# A helical minibinder against a Shewanella BRO family protein

The starting design is a 63-residue minibinder with two helices, and modelling finds no reliable way to seat it on its target, a BRO family protein from Shewanella. Every structure and binding effect described here is computed, not measured.

Target sequence: MRVVPDFKDGQPYFVAKDVAETLGFTHVPKANALCPSRVVLKKSEVCTAKVQTLFDSKTQPSVTLIPESDLYRLVMRSKLPSAQAFQDWVCGTVLPAIRKDGAYIMGEEKGINWK

Starting design: SHLYNFIFLLKIFRRTLRRIRNSPGISPSTRALISKAIRQLNKMIKKFEAEAGIGDDDDDDDD

Predicted starting complex, target first:
């Protein structure tokens, strides 16, 4: 699993192909299309040593990177049993517990659930 | 195979939960809920590591 720490805005990015294969997607270009925040790096445009290692050996002329938000989008679409166990836990236990504790969130809205 | 790499993804999620839990603006009730989620995630990771035949002495996030 190839990861670029602090790639953008202090956030780690992941090689989309590696994530898709880990999650059992058979068509990497189709998985990439599910990732609206993906970044395509071209080998001819790479200038830092940190990202040049992504192009070692028989690497294609471009690499697609995804942030953690797109990683979760792929996880939620995966049919692997281990990924489905994770989906069930998040959806069936974690999010309901946050909602049950979060009476205060009525005033704050949006993706950060306060209380 | 897939299970080894999926365990790696679970460990990434665990690290993210720990960062959120340690955030200074988090309420005590939310922090306690995240701590419970991390404990449950640790059990899930250990289960999958056992299924993959990985030794359990490679957990480096028990701090």
């Amino acid at each position: 699993m190839r990861v670029v720490p602090d790639f953008k805005d202090g956030q780690p990015y992941f090689v989309a192909k590696d994530v898709a294969e880990t999650l059992g997607f058979t068509h990497v270009p189709k998985a990439n299309a599910l990732c609206p925040s993906r970044v395509v790096l071209k080998k001819s445009e790479v200038c830092t040593a940190k990202v040049q290692t992504l192009f070692d050996s028989k690497t294609q002329p471009s690499v697609t990177l995804i942030p953690e938000s797109d990683l979760y989008r792929l996880v939620m679409r995966s049919k692997l049993p281990s990924a489905q166990a994770f989906q069930d836990w998040v959806c069936g236990t974690v999010l309901p517990a946050i909602r049950k504790d979060g009476a205060y969130i009525m005033g704050e809205e949006k993706g950060i659930n306060w209380k | 195979s897939h299970l080894y790499n999926f365990i790696f993804l679970l460990k990434i999620f665990r690290r993210t939960l720990r960062r959120i839990r340690n955030s200074p603006g988090i309420s005590p009730s939310t922090r306690a809920l995240i701590s419970k989620a991390i404990r449950q995630l640790n059990k899930m990771i250990k289960k999958f590591e056992a299924e993959a035949g990985i030794g359990d002495d490679d957990d480096d996030d028990d701090d």

Each variant is built on, and compared with, the best design so far, called the parent. Target residues are marked as such; all others are the binder's.

## The contact faces of both helices

The first variant tries isoleucine in place of Leu9, aspartate in place of Gln40 and tyrosine in place of Phe48; predicted binding rises. The binder now has a defined position, with Ile9 against target Met1, Thr22, Leu23 and Leu71, Asp40 on target Trp89, and Tyr48 on target Ser82. No single change can take the credit, and all three carry forward.

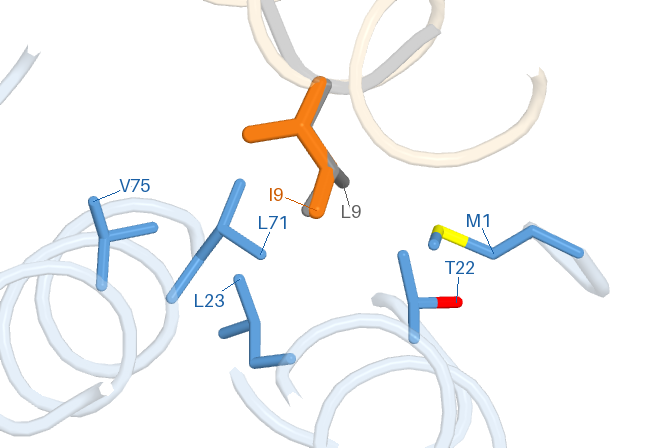
Isoleucine in place of Leu9 near target Met1, Thr22, Leu23 and Leu71, with the old side chain gray, the new one orange and target residues blue. Here and below, any dashes link polar atoms that lie close in one sampled model; the description keeps to bonds found in a majority of the models.

In our screen, phenylalanine in place of Ala37 is predicted to strengthen binding. Alanine reaches only target Trp89, while the ring also meets target Val94, Ala97 and Ile98. It probably covers a nonpolar patch that a methyl group leaves open. The change is kept.

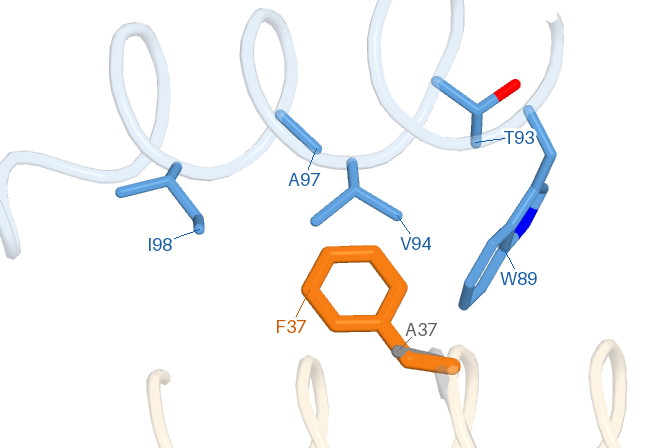
Phenylalanine in place of Ala37, with target Trp89, Val94, Ala97 and Ile98.

With histidine in place of Ser29, modelled binding is essentially unaffected. Serine only grazes target Asp101, whereas histidine rests against it and forms a hydrogen bond. Such a bond may gain little over those both groups make with water. The parent stays.

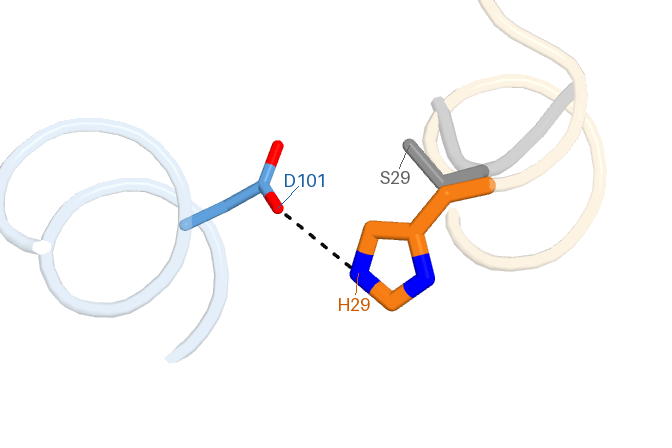
Histidine in place of Ser29, with target Asp101.

The next variant tries methionine in place of Phe6, alanine in place of Phe8 and tyrosine in place of Phe37; predicted binding drops sharply. In the parent, Phe6 lies on target Leu23, Ser82 and Ala83, Phe8 on target Met1 and Val3, and Phe37 on its nonpolar patch. The variant cannot be placed reliably and is dropped. Losing two rings and adding a hydroxyl to a third could each contribute.

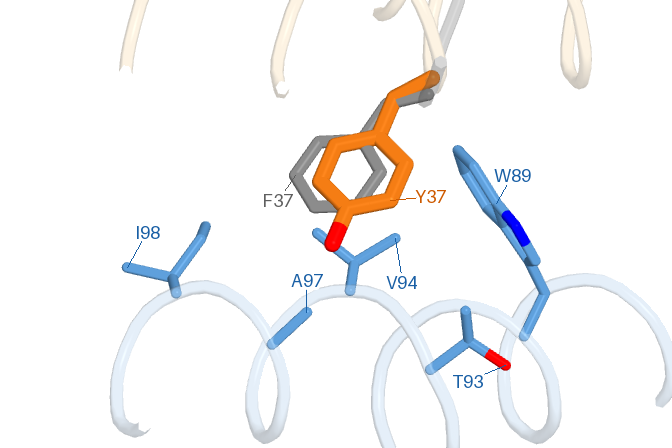
Tyrosine in place of Phe37, with target Trp89, Val94, Ala97 and Ile98.

## The polar edges

Glycine in place of Asn5 is predicted to strengthen binding. Asparagine sits against target Thr22, while glycine only skims target Met1 and Thr22. The gains come elsewhere: His2 reaches target Leu80, Phe6 reaches target Phe86, and Ser29 hydrogen-bonds to target Asp101. Glycine usually costs helix stability, but removing this side chain may let the binder settle more closely. Gly5 carries forward.

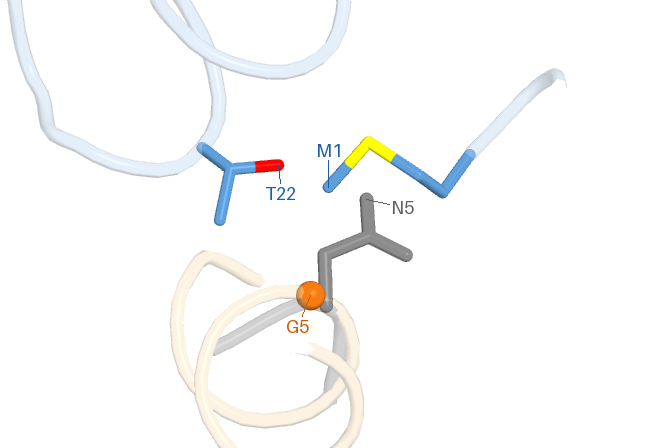
Glycine in place of Asn5, with target Met1 and Thr22.

With glutamine in place of His2, lysine in place of Thr16 and glutamine in place of Ser29, computed binding is worse. Position 2 keeps its hydrogen bond to the backbone of target Glu21 but loses the one to target Thr22. Position 29 gives up its bond to target Asp101. Lys16 turns a hydrogen bond with target Glu68 into a salt bridge, which apparently does not offset the rest. None is kept.

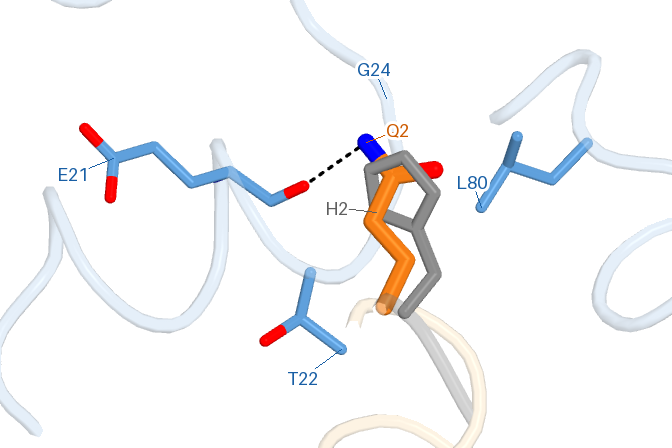
Glutamine in place of His2, with target Glu21, Thr22 and Leu80.

## The nonpolar face of helix 2

This variant tries leucine in place of Met44; binding drops, according to the model. Methionine leans on target Trp89, but leucine makes no lasting contact, perhaps because its shorter, branched chain cannot reach. Met44 stays.

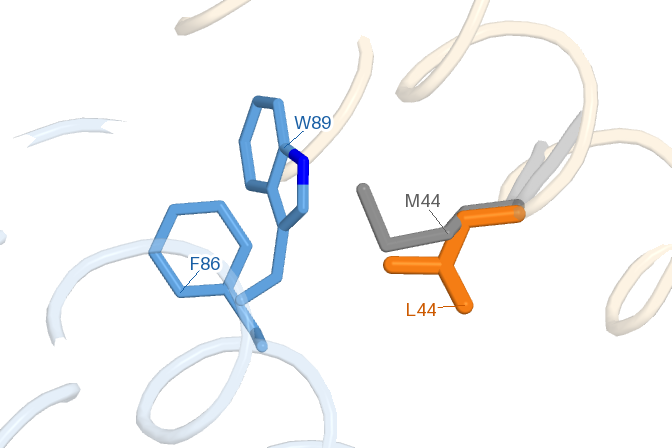
Leucine in place of Met44, with target Phe86 and Trp89.

In our screen, alanine in place of Phe37 is predicted to weaken binding. The reversal keeps target Trp89 but gives up target Val94, Ala97 and Ile98, and Ile12 loses target Leu71. The ring may therefore help seat the other helix too, and it is retained.

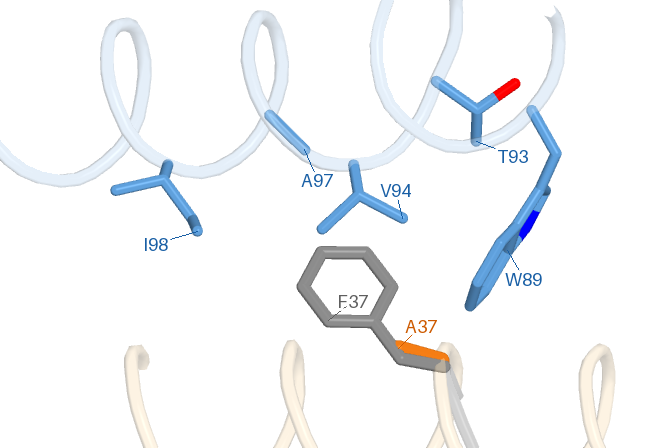
Alanine in place of Phe37, with target Trp89, Val94, Ala97 and Ile98.

With tyrosine in place of Leu33, modelled binding is worse. Leucine touches target Ala97, Ile98 and Asp101; tyrosine keeps only target Ile98, and Ser29 loses its bond to target Asp101. The long, rigid ring seems to fit this spot poorly, so Leu33 stays.

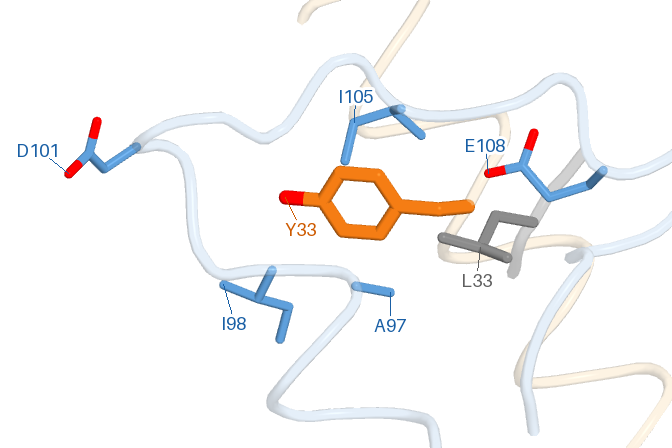
Tyrosine in place of Leu33, with target Ala97, Ile98 and Asp101.

## Helix 1 around target Leu23

Another variant tries tyrosine in place of Gly5, asparagine in place of Phe6 and leucine in place of Ile9; predicted binding falls steeply. The parent's Phe6 and Ile9 both rest on target Leu23 and nearby residues, but the variant has no dependable position at all. Crowding at 5, polarity at 6 and altered branching at 9 are all plausible causes. The parent stands.

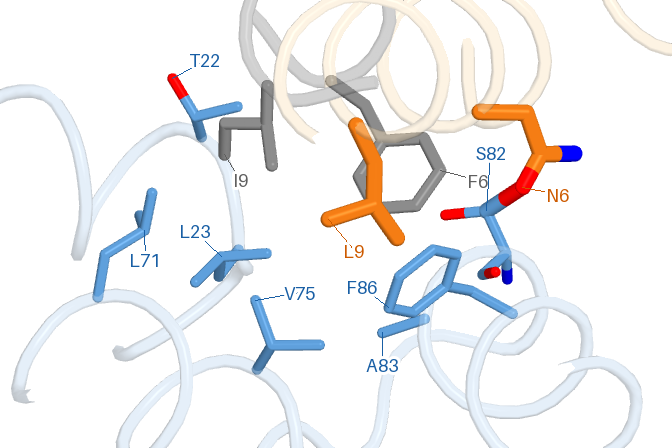
Leucine in place of Ile9 and asparagine in place of Phe6, with target Leu23, Leu71, Ser82 and Phe86.

Alanine in place of Phe6 is predicted to weaken binding. The ring spans target Leu23, Ser82, Ala83 and Phe86, whereas alanine merely brushes target Thr22 and Ser82. Ile9 trades target Met1 for target Val75, and Ile12 loses target Leu71. This suggests that Phe6 both buries surface and positions the helix. It is retained.

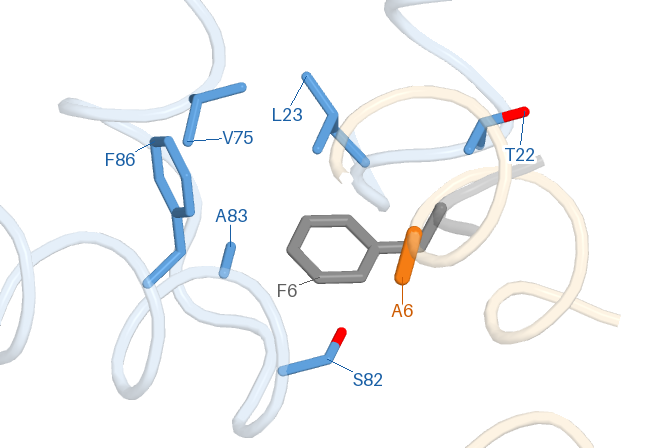
Alanine in place of Phe6, with target Leu23, Ser82, Ala83 and Phe86.

## Across target Glu68, Leu71 and Ile98

With arginine in place of Tyr4, arginine in place of Thr16 and tryptophan in place of Ile34, computed binding is better. Arg16 lies along target Glu68 and forms a salt bridge where threonine made a hydrogen bond. Trp34 reaches target Ile98, where isoleucine had no stable contact, and position 4 has none before or after. Met44 gains target Phe86, while Ser29 loses its bond to target Asp101 and Leu33 loses target Ile98. Arg16 and Trp34 are the likelier contributors, though neither is isolated. All three carry forward.

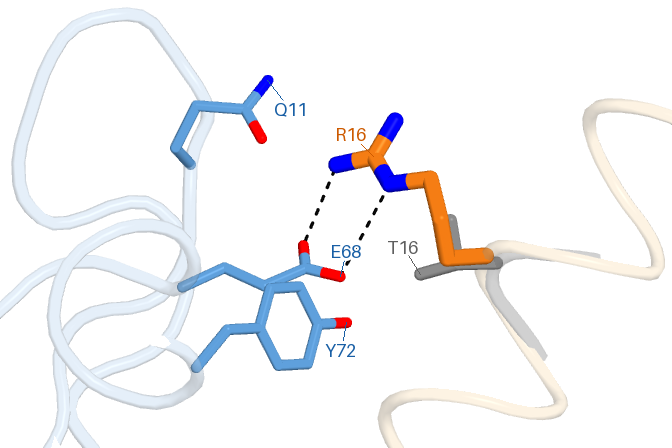
Arginine in place of Thr16, with target Gln11, Glu68 and Tyr72.

The next variant tries glutamine in place of Leu10, valine in place of Phe13 and glutamate in place of Arg16; predicted binding drops sharply. Position 10 nearly lets go of target Phe86, and position 13 keeps target Tyr72 and Phe86 but loses target Trp89. Glu16 replaces the salt bridge with a like charge near target Glu68. Ile12 and Met44 also shed contacts, though Leu41 gains target Phe86. Poorer packing and charge repulsion probably combine, and the variant is dropped.

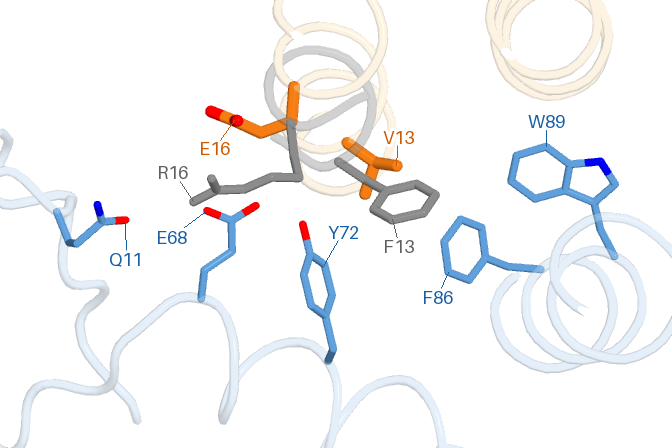
Valine in place of Phe13 and glutamate in place of Arg16, with target Glu68, Tyr72, Phe86 and Trp89.

In our screen, histidine in place of Ile9 is predicted to weaken binding greatly. Histidine keeps isoleucine's neighbours, adds target Val19 and hydrogen-bonds to target Thr22. Elsewhere Leu33 regains target Ile98, but Ile12 leaves target Leu71, and the hydrogen bonds from Thr30 to target Asp101 and from Asp40 to target Trp89 break. A polar ring is probably costly to bury here and may shift the whole binder. Ile9 stays.

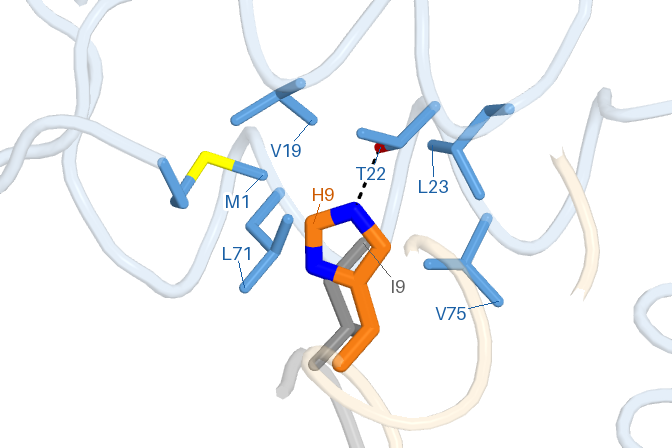
Histidine in place of Ile9, with target Met1, Val19, Thr22, Leu23 and Leu71.

## The rim of the interface

With alanine in place of Lys43, modelled binding is about the same. Neither side chain engages the target, which fits the result. The parent is unchanged.

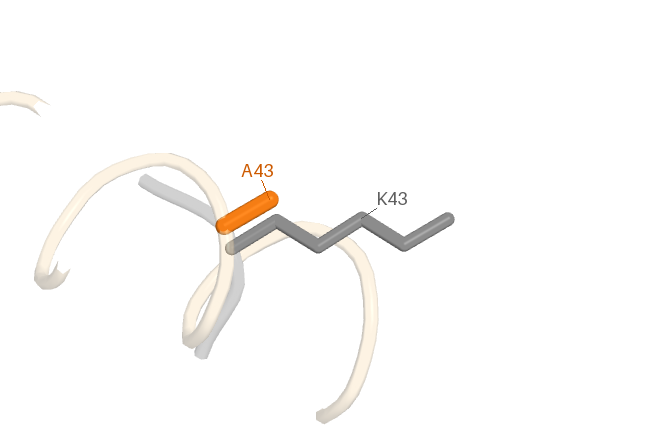
Alanine in place of Lys43, with no target residue near enough to draw.

This variant tries threonine in place of Leu3; predicted binding holds steady. Leucine's glancing contact with target Ser82 disappears, and Met44 loses target Phe86. Neither contact seems to matter much, and the change is not adopted.

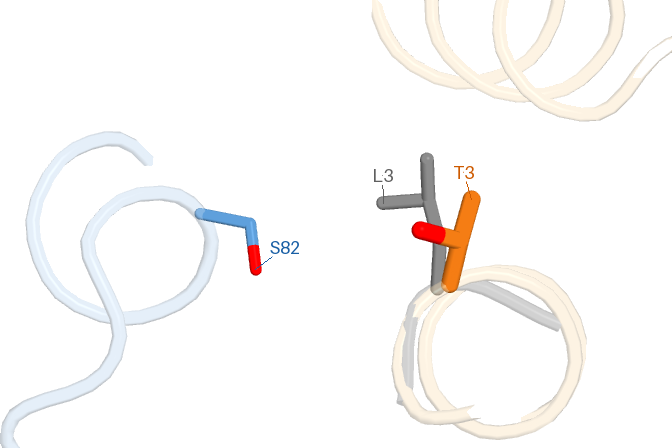
Threonine in place of Leu3, with target Ser82.

Threonine in place of His2 is predicted to leave binding roughly unchanged. Histidine hydrogen-bonds to the backbone of target Glu21 and touches target Leu80; threonine instead rests on target Thr22, which may compensate. His2 stays.

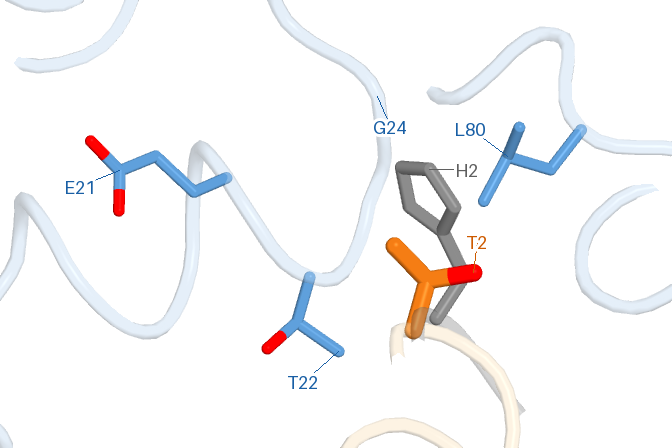
Threonine in place of His2, with target Glu21, Thr22 and Leu80.

## The whole interface

The best design carries Arg4, Gly5, Ile9, Arg16, Trp34, Phe37, Asp40 and Tyr48. It is predicted to bind far better than the start, with a confidently modelled interface.

Final design: SHLRGFIFILKIFRRRLRRIRNSPGISPSTRALWSKFIRDLNKMIKKYEAEAGIGDDDDDDDD

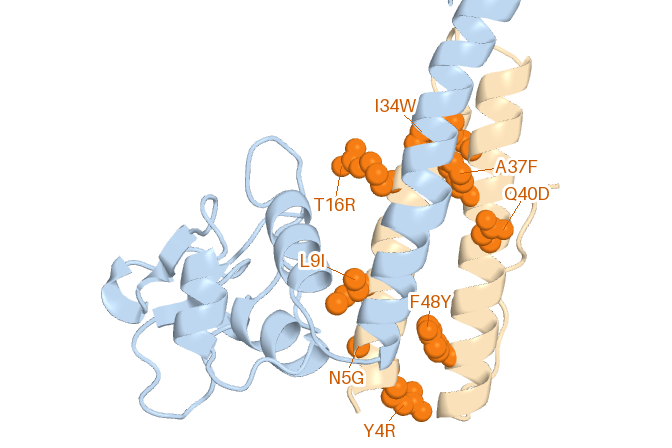
The final complex, with the target pale blue, the binder pale orange and side chains that differ from the start as orange spheres.

The predictions favor a broad nonpolar face across both helices. Single changes support phenylalanine at 6 and isoleucine at 9 around target Leu23, leucine at 33 and phenylalanine at 37 near target Ala97, and methionine at 44 on target Trp89. Grouped changes point less directly to Phe8, Leu10, Phe13 and Trp34 for packing, Asp40 and Tyr48 along helix 2, and arginine at 16 opposite target Glu68. Glycine is preferred to asparagine at 5, while positions 2, 3, 29 and 43 tolerate the single changes tried.

The predictions disfavor shrinking the rings at 6 and 37, a polar ring at 9, tyrosine at 33, leucine at 44 and probably a negative charge at 16. On this target, they reward well-fitted nonpolar side chains more consistently than an added hydrogen bond.